Researcher: The target is an HTH araC/xylS-type domain-containing protein from Actinomycetes.
Target sequence: MHLIRADHGAEAAERMARLAIAAPIRRGHQPQVVDRPVPARGAGLADTRAWALRRLDQPVGLTDLARHAHTSLRTLTRQFRAETGHPPLQWLLQQRIGRAELLLETTDLAVERIARDSGLGTADSLRRHMMRYRGVTPSAYRAAHRTPRQASSPAG
Starting binder, a minibinder: MSLSREERDRRYFRRQFREAAEQFERALLASGIDDDDELDREVDRLAVEYFGEILANVPSYDDLYEAERIFAAVLERVDERRRRR
Structures and outcomes alike are computed here, not measured: they come from predicted complexes judged at the binding interface. The first variant pairs two substitutions on binder helix 3, Y61Q and E68I. Is the pair predicted to be harmful or helpful?

Modeller: In the parent, meaning the best design so far, Y61 only grazes the target's P59. E68 does more: it packs against L62, P87, P88 and L89, and its side chain hydrogen-bonds to the backbone of L89 and Q90. The pair is harmful, by a wide margin, according to the prediction. The model no longer settles on a placement for the binder, so no new contacts can be read. One likely factor is that isoleucine can't make E68's hydrogen bonds, but the pair doesn't separate the two effects. The parent stays.

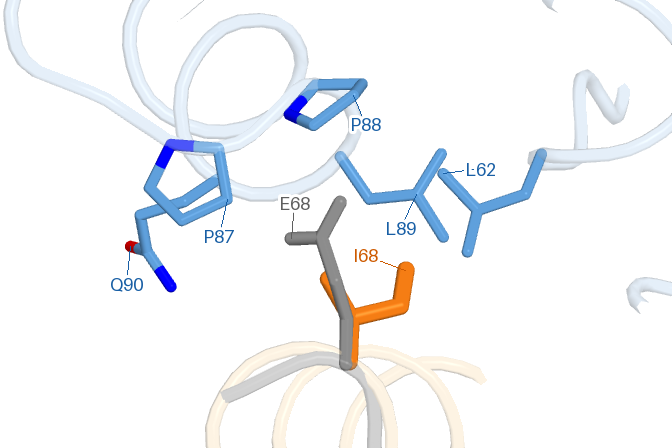
E68I, with the new side chain (orange) laid onto the parent's pose over the old one (gray), near target residues L62, P87, P88, L89 and Q90 (blue). Only one of the repeated predictions is pictured each time, with dashes for its possible hydrogen bonds; a bond that most other predictions lack is treated as absent in the text.

Researcher: Next, binder helix 2, with D40R and D44V together. Could they give the binder a tighter predicted hold on the target?

Modeller: D40 forms a salt bridge with the target's R74, hydrogen-bonds to S72 and T75, and packs on S72 and R74. D44 packs on S72 and hydrogen-bonds to the backbone of L73. The prediction is no, a much looser hold. Again the binder has no dependable position, and the parent is kept. A plausible reason is charge: D40R would set a positive side chain where a negative one had been paired with R74. D44V also removes a hydrogen-bonding side chain, so the blame can't be divided.

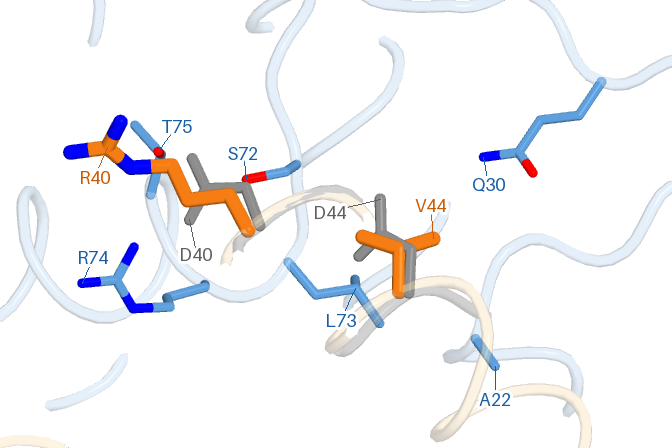
D40R and D44V laid onto the parent's pose, near target residues S72, L73, R74 and T75.

Researcher: A milder change at 40, then: D40N, combined with E68Y. How does predicted binding shift, if at all?

Modeller: The parent still has D40 on R74, S72 and T75, and E68 on the stretch from P87 to Q90. Predicted binding shifts sharply downward, and the parent remains in place. The placement is too uncertain to show what N40 or Y68 would touch. Asparagine is close to aspartate in size but has no charge, so losing the salt bridge to R74 may contribute. E68Y changes a second busy position, and this variant can't say which matters more.

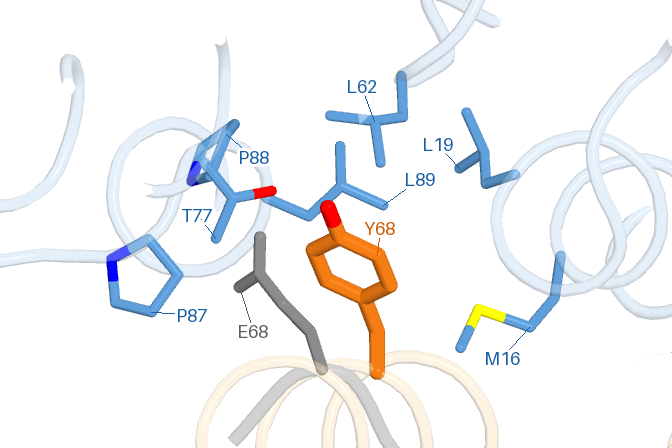
E68Y, near target residues L62, P87, P88 and L89.

Researcher: What about small residues at both positions, D40G with E68S? Harmful or helpful?

Modeller: The same two contact sets are at stake: D40 with R74, S72 and T75, and E68 with L62, P87, P88, L89 and Q90. Harmful, and heavily so, in the prediction. The parent carries on, since this variant gives no trustworthy pose. Both replacements are uncharged and smaller, and glycine has no side chain at all, so there is probably too little left to replace the lost contacts. The two effects remain tangled.

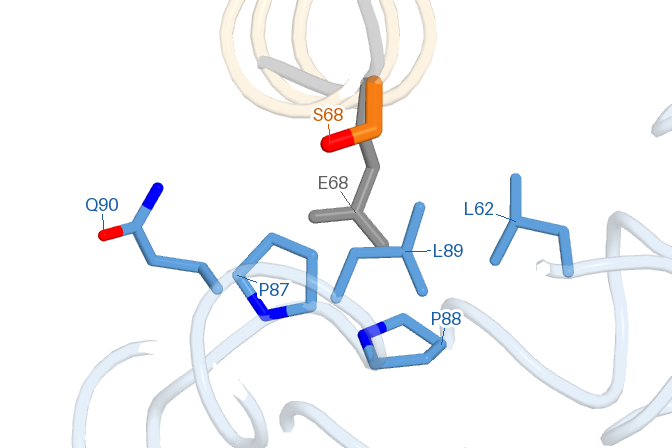
E68S laid onto the parent's pose, near target residues L62, P87, P88, L89 and Q90.

Researcher: Now a single substitution on helix 3, A72D. Could it tighten the predicted hold?

Modeller: A72 packs on P87, in a target loop, and does nothing else there. Yes, a tighter hold is predicted, by a clear margin. D72 still packs on P87 and adds a salt bridge with R81 on a target helix. The likely gain is one of charge: a negative side chain now sits beside a positive one, with the old contact intact. A72D is carried forward, so the parent now has D72.

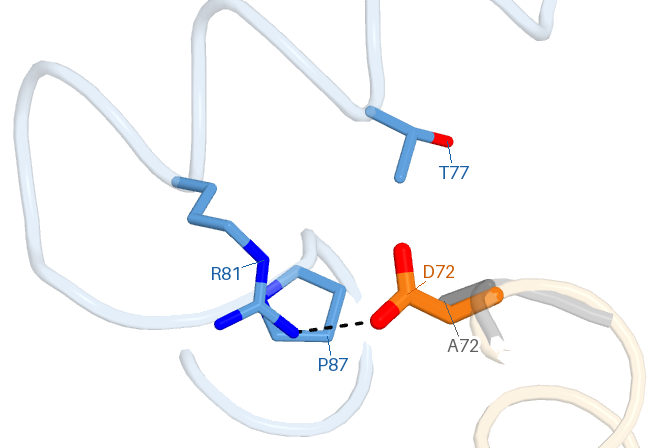
A72D, near target residues T77, R81 and P87.

Researcher: On that new parent, Y65H and L75I, both on helix 3. How does the prediction say binding shifts, if it does?

Modeller: Y65 packs on L89, L93 and H129, hydrogen-bonds to R96, and makes a hydrogen bond to Q90 through its own backbone. L75 makes only light contact with R74 and T77. Binding shifts downward in the prediction, plainly but not drastically, and the parent is retained. H65 still packs on L89 and L93 but loses H129, R96 and Q90, while I75 rests on R74. The lost contacts at 65 are the likelier cause, though the substitutions came as a pair.

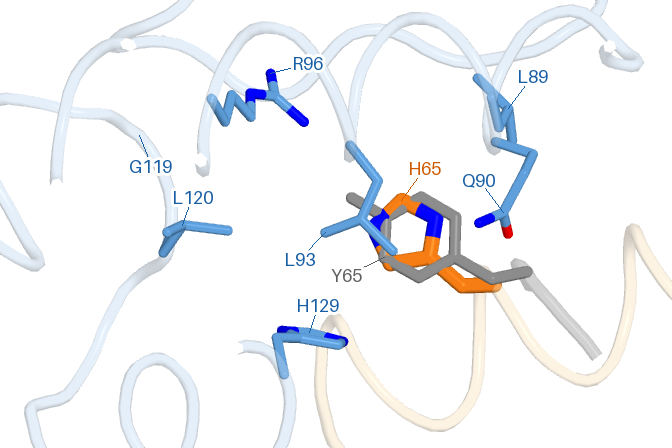
Y65H, near target residues L89, Q90, L93, R96 and H129.

Researcher: Then E68S again, this time with L75A. Harmful or helpful?

Modeller: E68 packs on P87, P88 and L89 and holds the backbone of L89 and Q90, while L75 lightly touches R74 and T77. Harmful, by a large predicted margin. The model can't place this binder with confidence, and the parent stands. Serine is too short to cover what glutamate covers, which may explain much of it. L75A also trims a greasy side chain, so its share stays open.

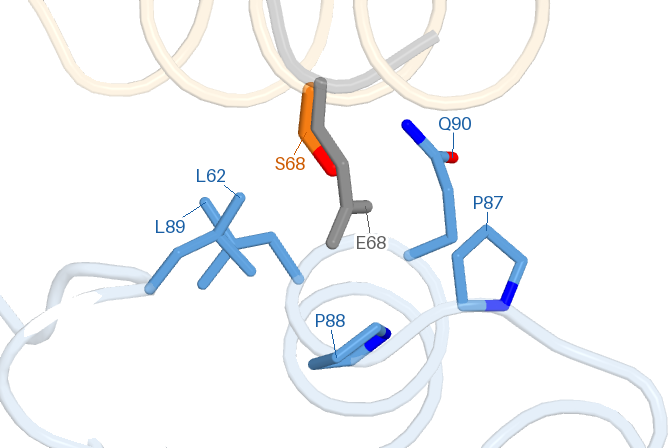
E68S laid onto the parent's pose, near target residues L62, P87, P88, L89 and Q90.

Researcher: Back to helix 2, with L39P and D44Y. Could that pair give a tighter predicted hold?

Modeller: L39 packs on R74. D44 packs on S72 and L73 and hydrogen-bonds to the backbone of L73. No, the predicted hold is far looser, and the parent is unchanged. The binder moves: P39 hardly meets R74, and Y44 lands on A20 and A22 instead. D36 loses its salt bridge with R74, D40 its hydrogen bond to T75, and V43 its packing on R74. Proline fits poorly inside a helix, which may help explain the wider disturbance, but D44Y could contribute too.

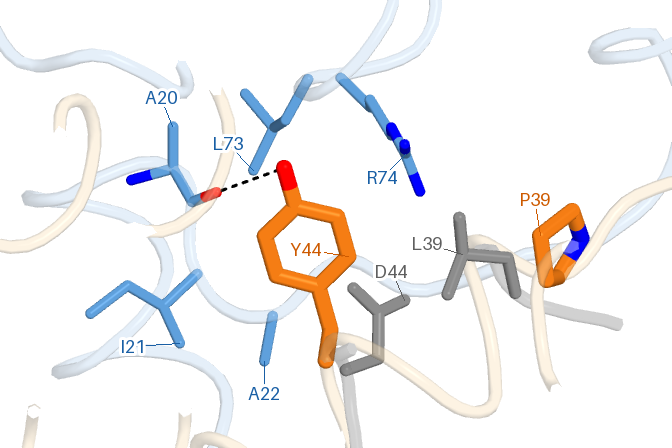
L39P and D44Y, with the old binder laid onto the new pose, near target residues A20, A22, L73 and R74.

Researcher: V58E is in a binder loop. How does predicted binding shift with it, if at all?

Modeller: V58 has no lasting contact with the target. Binding doesn't shift appreciably in the prediction, so the parent is kept. E58 has no lasting contact either. The pose moves somewhat: R69 gains a hydrogen bond to Q90, and F71 loses its packing on L73. A position facing away from the target can plausibly accept a change from greasy to charged.

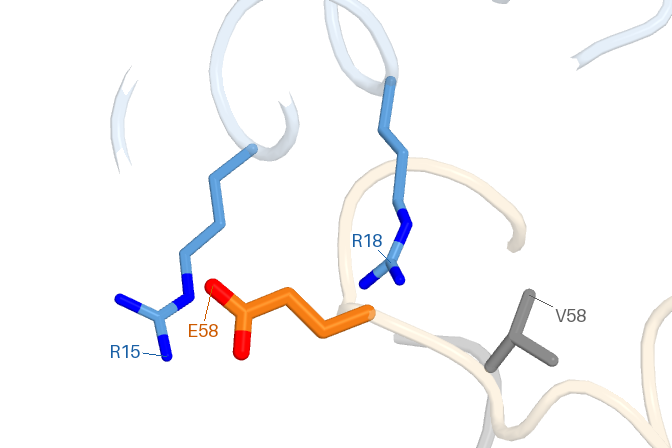
V58E, with the old binder laid onto the new pose, near target residues R15 and R18.

Researcher: Y61E, alone. Harmful or helpful?

Modeller: In the current parent, Y61 packs on P59, G119 and L120. Harmful, the prediction says, to a plain degree, and the parent holds its place. E61 turns to M16 and hydrogen-bonds to S125 and H129, but leaves P59, G119 and L120. D62 also loses its hydrogen bond to S125, and Y65 its backbone hydrogen bond to Q90. The new polar contacts probably don't make up for the lost packing and the neighbours' losses.

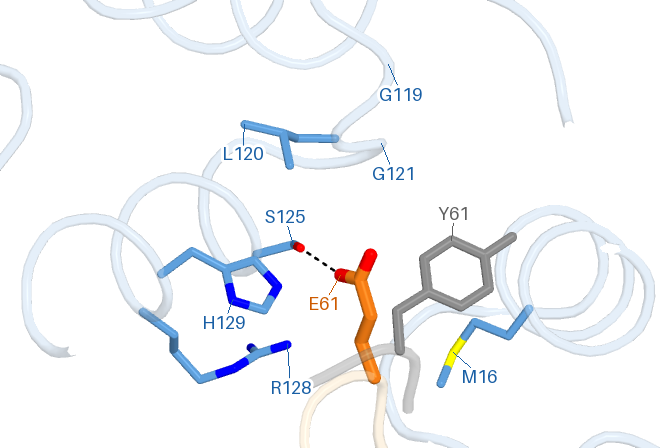
Y61E, near target residues M16, G119, L120, S125 and H129.

Researcher: Y61H with Y65F puts two other ring side chains there. Could they improve the predicted hold?

Modeller: Y61 packs on P59, G119 and L120. Y65 packs on L89, L93 and H129, with hydrogen bonds to R96 and, from its backbone, to Q90. No, a much looser hold is predicted, and the parent stays. The binder shifts. H61 goes to H129, while F65 packs on L89, Q90 and L93 but no longer reaches R96 or H129. Phenylalanine lacks tyrosine's hydroxyl, so it can't replace the side-chain hydrogen bond. How much each substitution costs is unresolved.

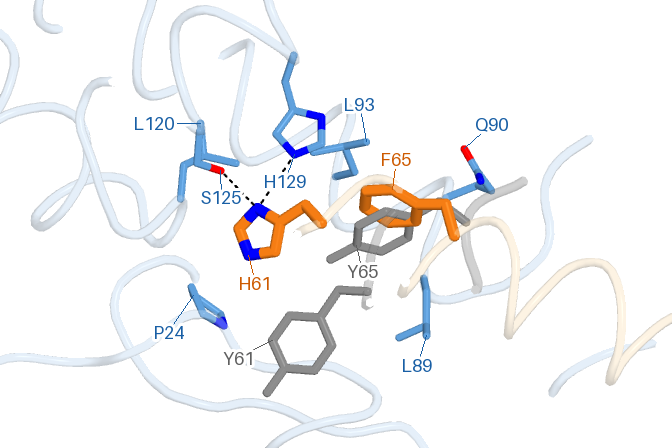
Y61H and Y65F, near target residues L89, Q90, L93, L120 and H129.

Researcher: D36S, on helix 2: which way does predicted binding shift, if either?

Modeller: D36 forms a salt bridge with R74, and its backbone hydrogen-bonds to the same residue. The predicted shift is downward, clear though not extreme, so D36 is kept. S36 retains the backbone hydrogen bond and adds one from its side chain, and the pose moves a little. Serine has no charge, so the likely loss is the salt bridge, which a neutral hydrogen bond doesn't seem to match.

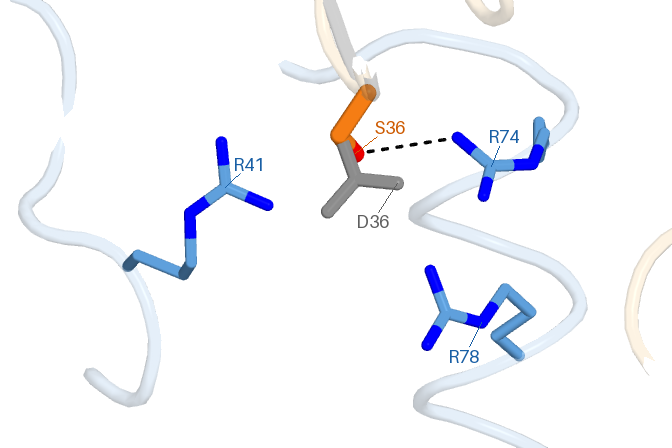
D36S, with the old binder laid onto the new pose, near target residues R74 and R78.

Researcher: E68Y on its own this time. Harmful or helpful?

Modeller: E68 packs on P87, P88 and L89 and hydrogen-bonds to the backbone of L89 and Q90. Harmful, and strongly, in the prediction, so the parent keeps E68. Y68 touches only L89, and the binder shifts enough for V43 to lose R74 and F71 to lose L73. Here the substitution stands alone, so the effect belongs to it. Tyrosine is bulkier and uncharged, and probably can't fit the space glutamate fills.

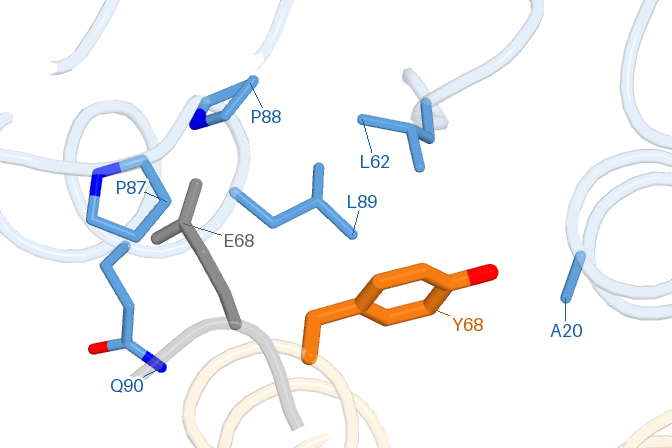
E68Y, near target residues P87, P88, L89 and Q90.

Researcher: D40L with D72I exchanges two acids for greasy residues. Could that tighten the predicted hold?

Modeller: D40 has its salt bridge with R74 and hydrogen bonds to S72 and T75. D72 has its salt bridge with R81 and packs on P87. No, the hold is predicted to be far looser, and the parent is untouched. No reliable pose emerges. Neither leucine nor isoleucine can pair with an arginine's charge, so both salt bridges would go, a likely cause that still doesn't rank the two positions.

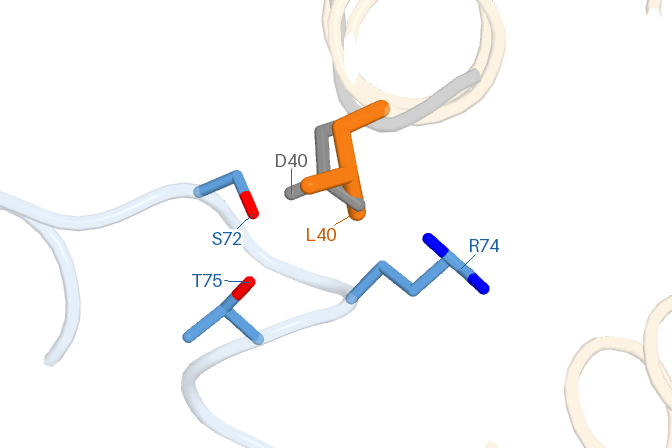
D40L laid onto the parent's pose, near target residues S72, R74 and T75.

Researcher: E68M, a flexible greasy side chain. How does predicted binding shift, if it does?

Modeller: E68 has the same packing on P87, P88 and L89, and the same hydrogen bonds to the backbone of L89 and Q90. Predicted binding shifts far downward, and E68 remains in the parent. M68 packs on L89 and I21 but drops the two prolines and the hydrogen bonds. R69 gains hydrogen bonds to Q90 and Y133, yet V43 and D44 lose packing on R74 and S72. Methionine can pack but can't form glutamate's hydrogen bonds, which is the probable weakness.

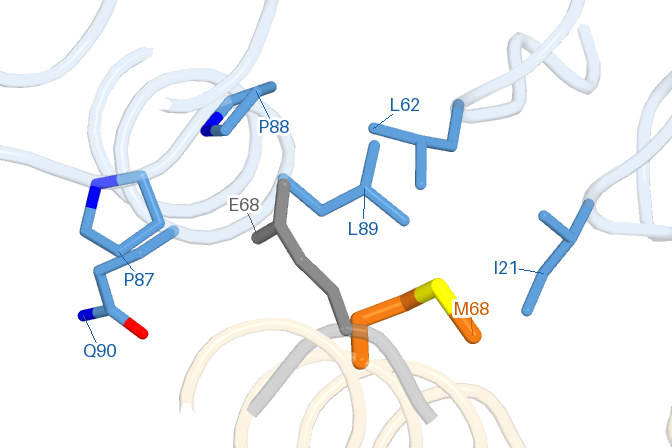
E68M, near target residues I21, P87, P88, L89 and Q90.

Researcher: Y61Q with D63H, both on helix 3. Harmful or helpful?

Modeller: Y61 packs on P59, G119 and L120, while D63 has no lasting target contact. Helpful, by a large predicted margin, and both substitutions are carried forward. Q61 packs on P59, V60 and R96, and hydrogen-bonds to R96 and the backbone of V60. H63 still has no lasting contact. E68 also gains a hydrogen bond to the side chain of Q90. Glutamine's neutral, polar side chain appears to suit this spot, but D63H was never tried alone, so its share is unknown.

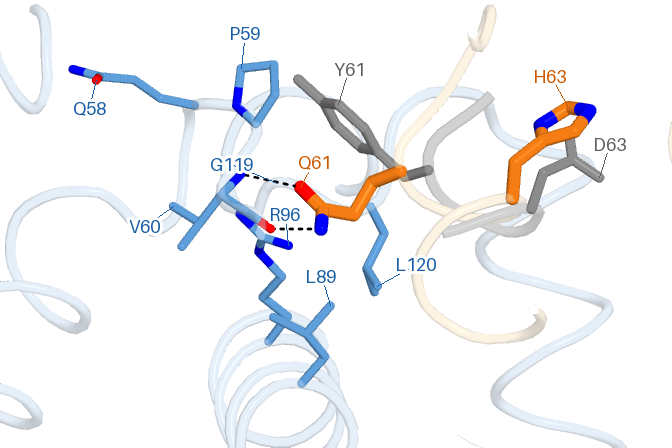
Y61Q and D63H, near target residues P59, V60, R96, G119 and L120.

Researcher: Which design stands as the best overall, and what does this target want from a binder?

Modeller: The best is this latest variant, the starting design plus A72D, Y61Q and D63H, predicted to bind far better than the start.
Final binder: MSLSREERDRRYFRRQFREAAEQFERALLASGIDDDDELDREVDRLAVEYFGEILANVPSQDHLYEAERIFDAVLERVDERRRRR

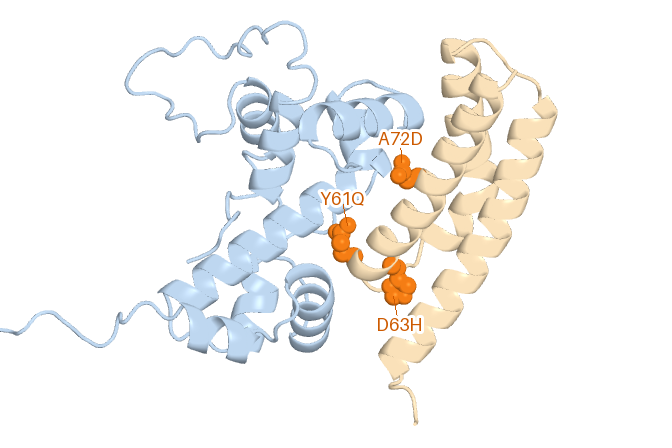
The whole final complex, with the target pale blue, the binder pale orange, and the side chains that differ from the start shown as orange spheres.

Modeller: The predictions favor acids facing the target's arginines. D36 and D40 meet R74, and D72 meets R81. D36S alone is predicted to weaken binding, and A72D alone to strengthen it. Every change at D40 is predicted to do badly, but always with a partner, so that lesson is less certain. The same doubt covers D44, which holds S72 and the backbone of L73.

Position 68 wants glutamate, which both packs beside P87, P88 and L89 and hydrogen-bonds to the backbone there. Tyrosine and methionine each fail alone in the predictions, and isoleucine and serine fail in pairs. Position 65 seems to want tyrosine, for packing on L89 and L93 plus a hydrogen bond to R96, though histidine and phenylalanine were tried only in pairs. Position 61 favors a neutral polar side chain that stays by P59 and V60. Glutamine does this in the best design, while glutamate turns away.

What to avoid, then, is giving up charge opposite R74, replacing E68, and probably putting proline within helix 2. V58, away from the interface, looks free to change.